Engineer: Which surface of the target, V-type ATP synthase subunit E from an unclassified Vulcanisaeta, does our 86-residue minibinder cover?

Target: MDKYSSTLENVDKELNMEREYRLYDEMMKGKRERLKILEDAYAEVVRRIKERISSMRGTDDYKKFLKNSIVWAMSIIGSRELVITVSKVDEDLAREISTELGLNATINTMDEDILGAIVASADGSIRVDATLDSRLRLMEHQIKTLLANLASSG

Starting binder: MSAKEKLKEIKNKLEEYIKKFDDLDPEGKKKIIEEFKENLKEFFELLKKEGGKPTKEIIDALKVIADFLLRLILSPPLEVYEEMNK

Computed backbone of the complex, before any changes:
């Protein structure tokens, strides 16, 4: 009698624990799936933004983007004595913008195709990453908030 | 109204926003950002009620979101960052 009752009680405990583990596992799978959808949506939005800005080269909109990036970096550094590093393709545009803003800037280039600028004080003590990638990283939470309802729907 | 019709409405409104956005004062820009957020929320609610997730509508919504964000990114960073944090 007591042996059978103890055995049945142990089986019941194991079934309850197994049910709890299954429920927890299903919850974590659902959460992982929603996070994957959100990350994929975010990556696609970022890819489209980069594609669109890169395709704007040679337009006033691209000049506005680069100029605003440099102005923002300048406001952080607090100086007009700057070293501005841009993609080679943006060198002439960066020089034009520097003249328009009255900057005392050295324009450096890099072979990598970056969108925007990396700006440093002339003495190198302050460096601001004003690239599109950095700006998108600063907006990541807000972008993912816009996309969150897609993951909840999924 | 269907989710498809709502997304078309948002796309049409976005075209109007793009024409005006740079000329608006900060309060006007804030109003457009809040309108876009609310309309997008309504789109997702309609999509949920319809019980399906047509891949085309989702892809189109991502394009609309990217195009809106592109306009924000072309604006001065400090202004955009402050509006997005609200």
């Amino acid at each position: 009698m007591d042996k059978y009752s103890s055995t049945l009680e142990n089986v019941d405990k194991e079934l309850n624990m197994e049910r709890e583990y299954r429920l927890y596992d299903e919850m974590m799978k659902g959460k992982r799936e929603r996070l994957k959808i959100l990350e994929d949506a975010y990556a696609e939005v970022v890819r489209r933004i980069k594609e669109r800005i890169s395709s704007m080269r040679g337009t006033d909109d691209y000049k506005k983007f680069l100029k605003n990036s440099i102005v923002w970096a300048m406001s952080i550094i607090g100086s007009r004595e700057l070293v501005i590093t841009v993609s080679k393709v943006d060198e002439d545009l960066a020089r034009e913008i520097s003249t328009e803003l009255g900057l005392n800037a050295t324009i450096n280039t890099m072979d990598e195709d970056i969108l925007g600028a990396i700006v440093a004080s002339a003495d190198g003590s302050i460096r601001v990453d004003a690239t599109l990638d950095s700006r998108l990283r600063l907006m990541e939470h807000q972008i993912k908030t816009l996309l969150a309802n897609l993951a909840s729907s999924g | 109204m269907s989710a498809k019709e709502k997304l078309k409405e948002i796309k049409n409104k976005l075209e109007e926003y793009i024409k005006k956005f740079d000329d608006l004062d900060p309060e006007g820009k804030k109003k457009i950002i809040e309108e876009f957020k609310e309309n997008l929320k309504e789109f997702f609610e309609l999509l949920k009620k319809e019980g399906g997730k047509p891949t085309k509508e989702i892809i189109d919504a991502l394009k609309v979101i990217a195009d809106f964000l592109l306009r924000l990114i072309l604006s001065p960073p400090l202004e955009v960052y402050e509006e997005m944090n609200k």

Analyst: A largely helical face, with hydrophobic side chains bordered by charged ones. Binder helix 3 lies along target Val45, Arg48, Ile49 and Arg52, while helix 2 meets target Leu146 and Leu150. All structures and outcomes here are computed, and no binding has been measured.

Engineer: What do F44M and S75T do to that starting design?

Analyst: Binder Phe44 rests against target Asn149 and Leu150, and Ser75 has a backbone hydrogen bond with target Arg135. The predicted effect is strongly negative. The pose shifts, Met44 meets target Leu147, and Thr75 only grazes Arg135. Losing the rigid ring or adding a branch in the loop could each unsettle the fit.

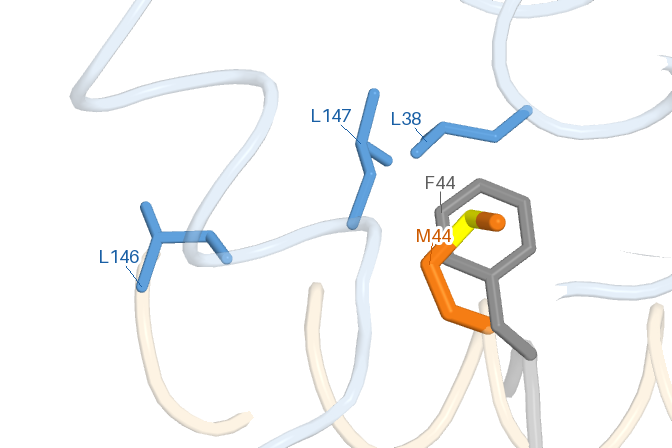
F44M near target Leu38, Leu146 and Leu147, with the old binder overlaid on the new pose, the old side chain gray, the new one orange and target residues blue. In every panel, a dashed line is a polar contact in that particular model; some don't hold up in repeat predictions, and the text doesn't count them.

Engineer: And K63W with L72Y?

Analyst: Binder Lys63 lies against target Arg48, and Leu72 makes a backbone hydrogen bond to target Arg135. This mutant is predicted to bind far more weakly. Trp63 keeps Arg48 and hydrogen-bonds to target Glu44, but Tyr72 finds no steady partner, and binder Ser75 also loses Arg135. The added bulk may disturb the end of helix 3.

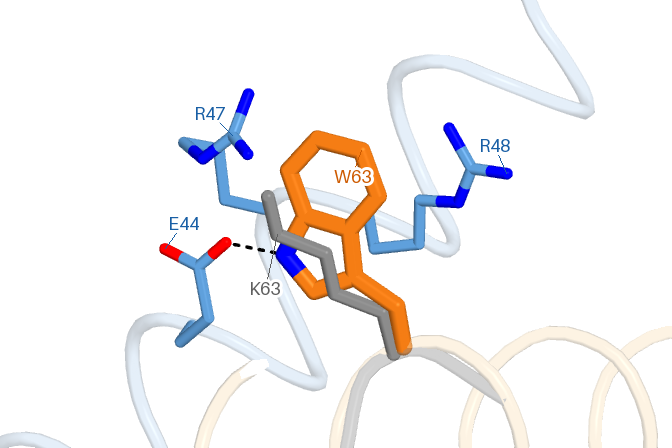
K63W by target Glu44, Arg47 and Arg48, with the old binder overlaid on the new pose.

Engineer: How about F44Y, L74I and M84L?

Analyst: Binder Phe44 touches target Asn149 and Leu150, Leu74 sits against target Met56, Asp61 and Phe65, and Met84 has no steady contact. The modelled interface improves, so this becomes the parent. Tyr44 keeps the ring's contacts and adds hydrogen bonds involving target Leu146 and Ser153. Ile74 trades Phe65 for target Lys64, Leu84 grazes target Val71, and binder Arg71 gains a salt bridge to Asp61. Hydrophobic contact with added polar pairing may explain it, though no mutation is isolated.

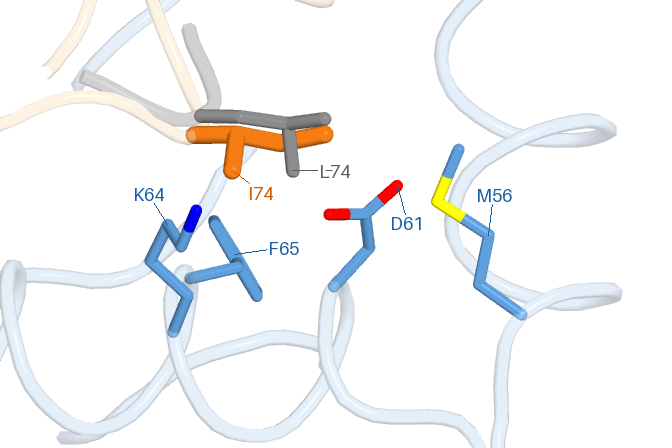
L74I among target Met56, Asp61, Lys64 and Phe65.

Engineer: What if Y44F removes that hydroxyl, alongside I73M?

Analyst: Binder Tyr44 has those hydrogen bonds, and Ile73 nestles among target Ile49, Phe65, Leu132 and Met139. Predicted binding is essentially unchanged, and the parent stays. Phe44 retains target Asn149 and Leu150, while Met73 touches Leu132, Arg135 and Met139. Unless the effects cancel, the hydroxyl seems dispensable here and position 73 accepts another hydrophobic shape.

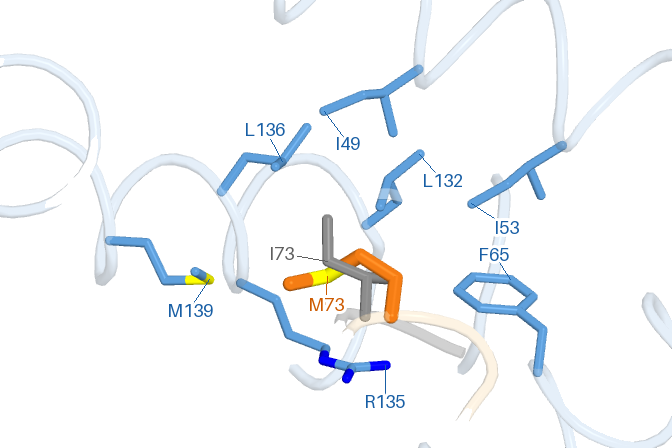
I73M with target Ile49, Phe65, Leu132, Arg135 and Met139.

Engineer: What comes of K37T, L40W and I58M?

Analyst: Binder Lys37 and Leu40 both lean on target Leu146, and Ile58 on target Leu150. Predicted affinity is much lower. No reliable pose emerges, so new contacts cannot be read. Tryptophan may be too large there, but all three mutations reshape the cover over these leucines.

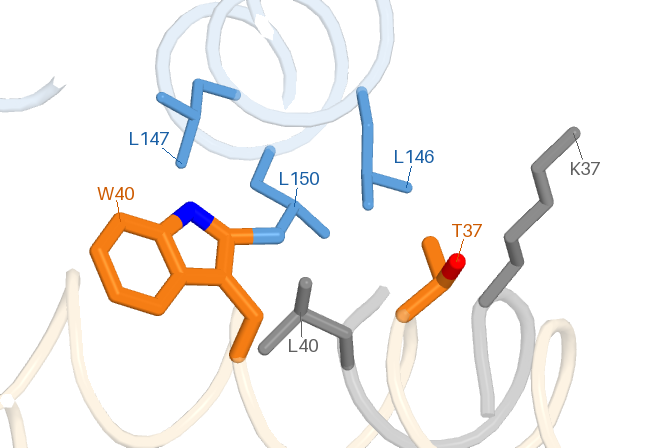
L40W and K37T near target Leu146, Leu147 and Leu150.

Engineer: Suppose I73M comes with L47V and D67V.

Analyst: Binder Ile73 occupies its hydrophobic pocket, Leu47 brushes target Leu150 and Ser153, and Asp67 forms salt bridges with target Arg48 and Arg52. The modelled interface deteriorates sharply. The pose moves, taking Val67 to target Thr7 and Leu8. Val47 only grazes Ser153, and Met73 sits much as in the earlier mutant. Since I73M was tolerated there, the lost negative charge is the likeliest cause.

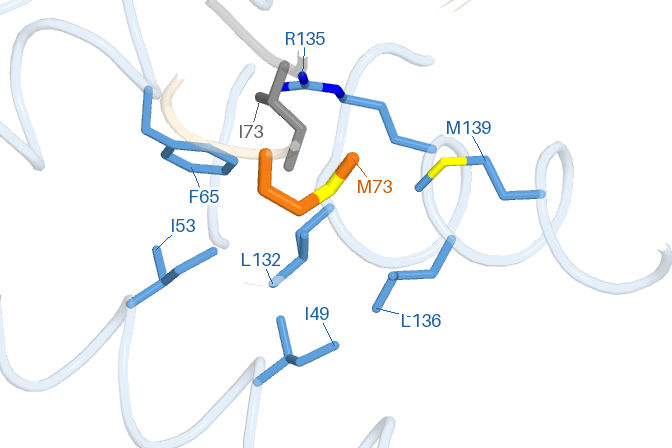
I73M amid target Ile49, Phe65, Leu132, Arg135 and Met139.

Engineer: What about L69V, I74L and P77V?

Analyst: Binder Leu69 touches target Ile49 and Ile143, Ile74 touches target Met56, Asp61 and Lys64, and Pro77 meets target Trp72 and Arg135. Predicted binding is greatly reduced, and the binder's placement becomes uncertain. Leu74 was in the starting design, so suspicion falls on the shorter reach at 69 or the loss of proline's rigidity in the loop.

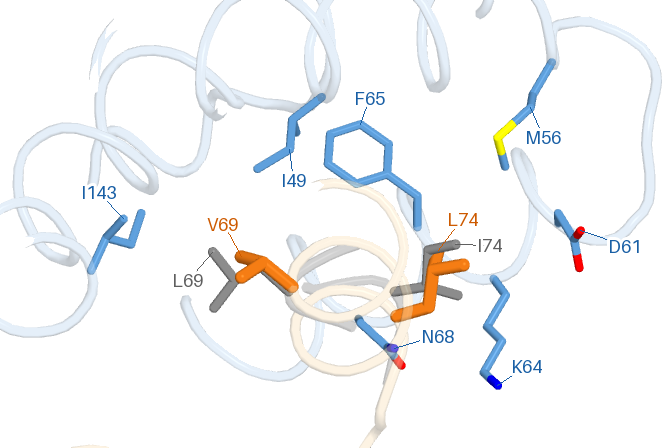
I74L and L69V near target Ile49, Met56, Phe65 and Ile143.

Engineer: How do D22S, L70K and E79A fare?

Analyst: Binder Asp22 pairs with target Lys64, Leu70 fits against target Arg52, Ile53 and Met56, and Glu79 has no steady partner. The effect is predicted to be very negative, with no trustworthy pose. Lysine would bring positive charge into a greasy patch beside an arginine, a plausible but unproven cause.

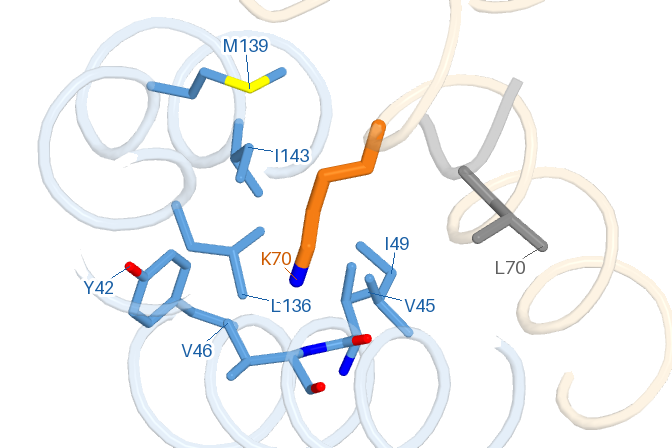
L70K, with the mutant overlaid on the earlier pose, shown with target Val45, Ile49, Met139 and Ile143.

Engineer: And L70M together with A66F?

Analyst: Binder Leu70 covers that same patch, and little Ala66 sits close to target Val45 and Arg48. Predicted affinity falls steeply. Phe66 contacts target Arg48, Ile49 and Arg52, Met70 exchanges Met56 for Ile49, and binder Leu62 loses target Ala41, Glu44 and Val45. The ring may wedge that part of helix 3 away.

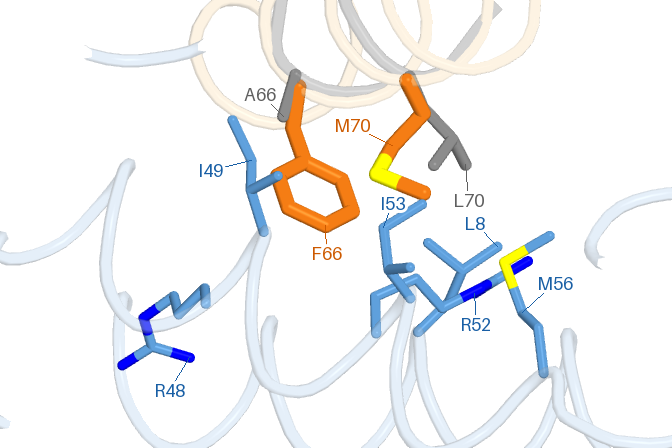
L70M and A66F by target Arg48, Ile49, Arg52 and Met56, with the old binder overlaid on the new pose.

Engineer: What happens with Y44K and I74A?

Analyst: Binder Tyr44 lies against target Asn149 and Leu150, and Ile74 against target Met56, Asp61 and Lys64. The mutant is predicted to bind much more weakly. Lys44 only hydrogen-bonds to the Asn149 backbone, and Ala74 keeps just its backbone bond with target Asn68. Both lose their packing, which polar bonds apparently cannot replace.

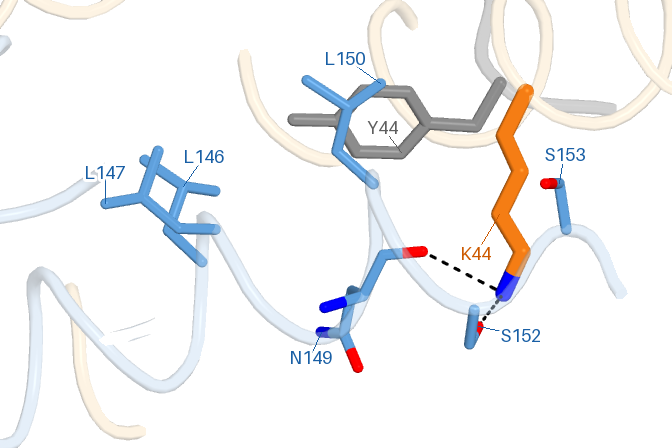
Y44K beside target Leu146, Asn149, Leu150 and Ser153.

Engineer: What do A3L and I59R do?

Analyst: Neither binder Ala3 nor Ile59 steadily touches the target. The predicted effect is positive, and this mutant becomes the parent. The new residues make no steady contact either, yet binder Leu40 gains target Ile143, and Lys41 gains target Leu146 and Leu150. Tyr44 now faces target Leu38 and Leu147, while binder Asp22 loses its salt bridge. Helix 2 may be better seated, but the contacts do not explain how the mutations cause that.

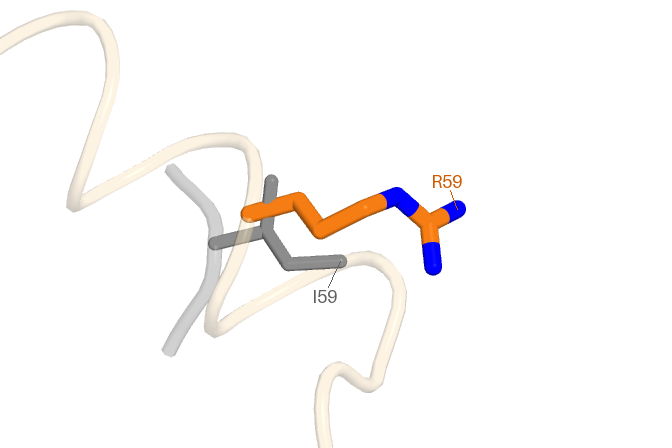
I59R, with no target residue close enough to be drawn.

Engineer: How does this parent take K63W, I74Y and V80Y?

Analyst: Binder Lys63 contacts target Arg48, including a backbone hydrogen bond. Ile74 touches target Met56, Asp61 and Lys64, with a backbone bond to Asn68, and Val80 has no steady contact. The modelled interface deteriorates badly. Trp63 stays by Arg48 without the bond, Tyr74 meets Met56 and Phe65 but loses Asn68, and Tyr80 hydrogen-bonds to target Ser75. Binder Leu40 also leaves target Ile143, suggesting that the large rings disturb the overall seating.

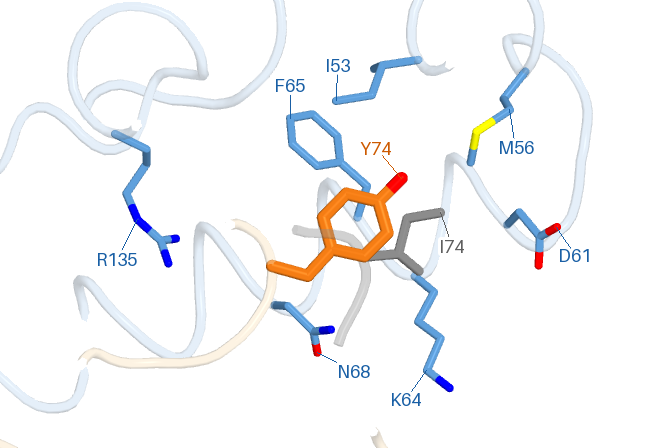
I74Y among target Met56, Asp61, Lys64, Phe65 and Asn68.

Engineer: And Y44F paired with K41F?

Analyst: Binder Tyr44 now hydrogen-bonds to the backbone of target Arg34 and touches target Leu38, Leu147, Leu150 and Ala151. Lys41 stretches across target Leu146, Leu147 and Leu150. Predicted affinity is lower. Phe44 loses Arg34 and Ala151, and Phe41 loses Leu147. The hydroxyl may matter in this new seating, or lysine's flexible chain may fit the leucines better than a ring.

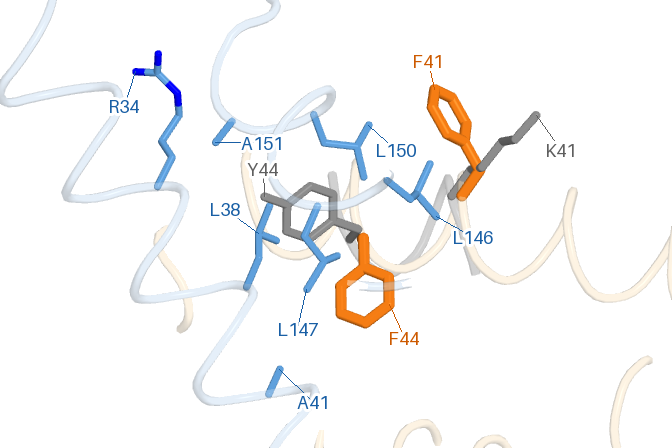
Y44F and K41F near target Arg34, Leu38, Leu146, Leu147 and Leu150.

Engineer: What about D67E, L69M and V80M?

Analyst: Binder Asp67 bridges target Arg48 and Arg52, Leu69 touches target Met139, and Val80 has no steady partner. Predicted binding is reduced. Met69 spreads to target Tyr42, Val45, Ile49 and Ile143, and Met80 reaches target Val71, but Glu67 pairs only with Arg52. The shorter aspartate may be better placed to hold both arginines, and the extra hydrophobic contact does not appear to compensate.

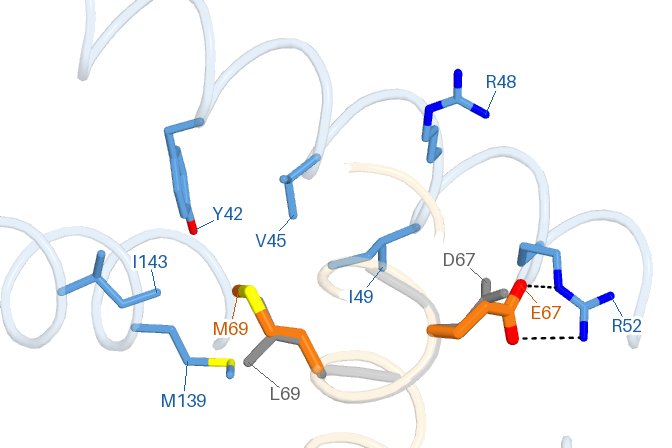
L69M and D67E with target Val45, Arg48, Arg52, Met139 and Ile143.

Engineer: What if A66F comes with G51L?

Analyst: Binder Ala66 is tucked against target Val45 and Arg48, and Gly51, in a loop, skims target Ile37. The predicted effect is heavily negative, leaving no dependable pose. Both Phe66 mutants fare poorly, consistent with a tight space, though losing glycine could also strain the loop.

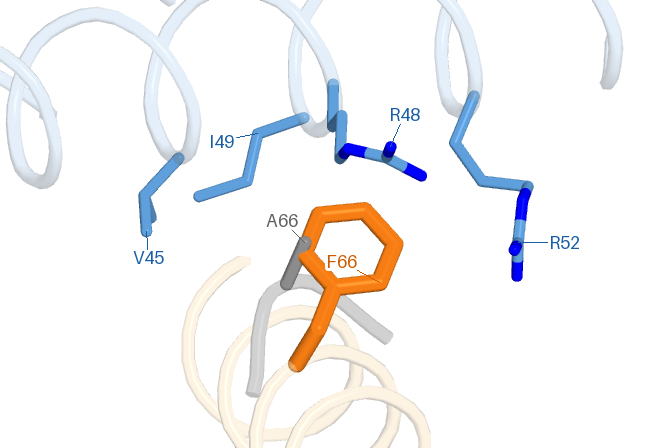
A66F beside target Val45, Arg48, Ile49 and Arg52.

Engineer: And K37Q with G52A?

Analyst: Binder Lys37 rests on target Leu146, and Gly52 lightly touches target Ile37. This mutant is predicted to bind more weakly. Gln37 keeps Leu146 and Ala52 has no steady contact, while binder Leu40 loses target Ile143 and Lys41 loses Leu146 and Leu150. Either mutation might undo the parent's seating of helix 2.

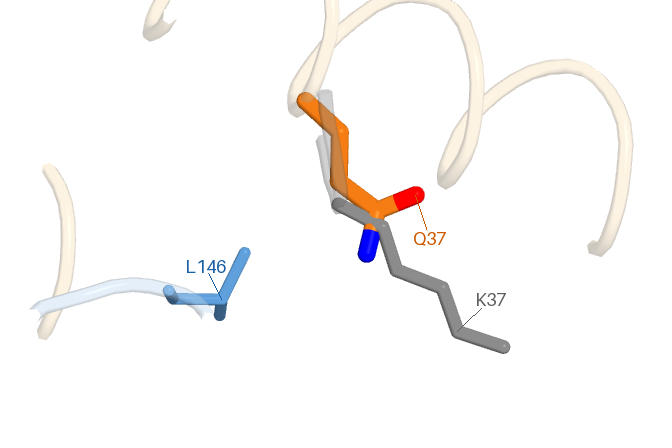
K37Q next to target Leu146.

Engineer: Which design comes out best overall?

Analyst: The parent carrying A3L, F44Y, I59R, L74I and M84L. Its modelled interface is confident, and its predicted binding is much improved over the start.

Final binder: MSLKEKLKEIKNKLEEYIKKFDDLDPEGKKKIIEEFKENLKEFYELLKKEGGKPTKEIRDALKVIADFLLRLIISPPLEVYEELNK

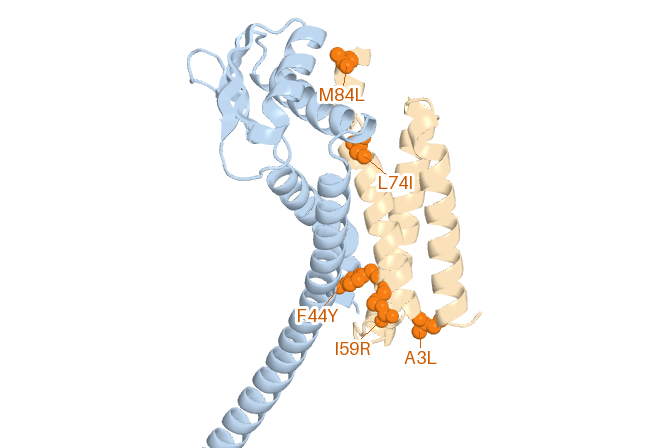
The whole final complex, with the target pale blue, the binder pale orange and side chains that differ from the start as orange spheres.

Engineer: So what does this target want from a binder?

Analyst: On binder helix 3, the predictions favor a small residue at 66, aspartate at 67 facing target Arg48 and Arg52, and medium-sized hydrophobic side chains at 69, 70, 73 and 74. Binder Arg71 pairs with target Asp61, and Pro77 meets target Trp72. On helix 2, they favor an aromatic ring at 44, tyrosine in the final seating, with Lys37, Leu40 and Lys41 covering the target patch from Ile143 to Leu150.

They disfavor mutants with large rings at binder positions 40, 63 or 66, positive charge at 70, no acid at 67, a very small or very large residue at 74, or replaced loop glycines. Every mutant combines mutations, so these preferences for individual positions remain inferences.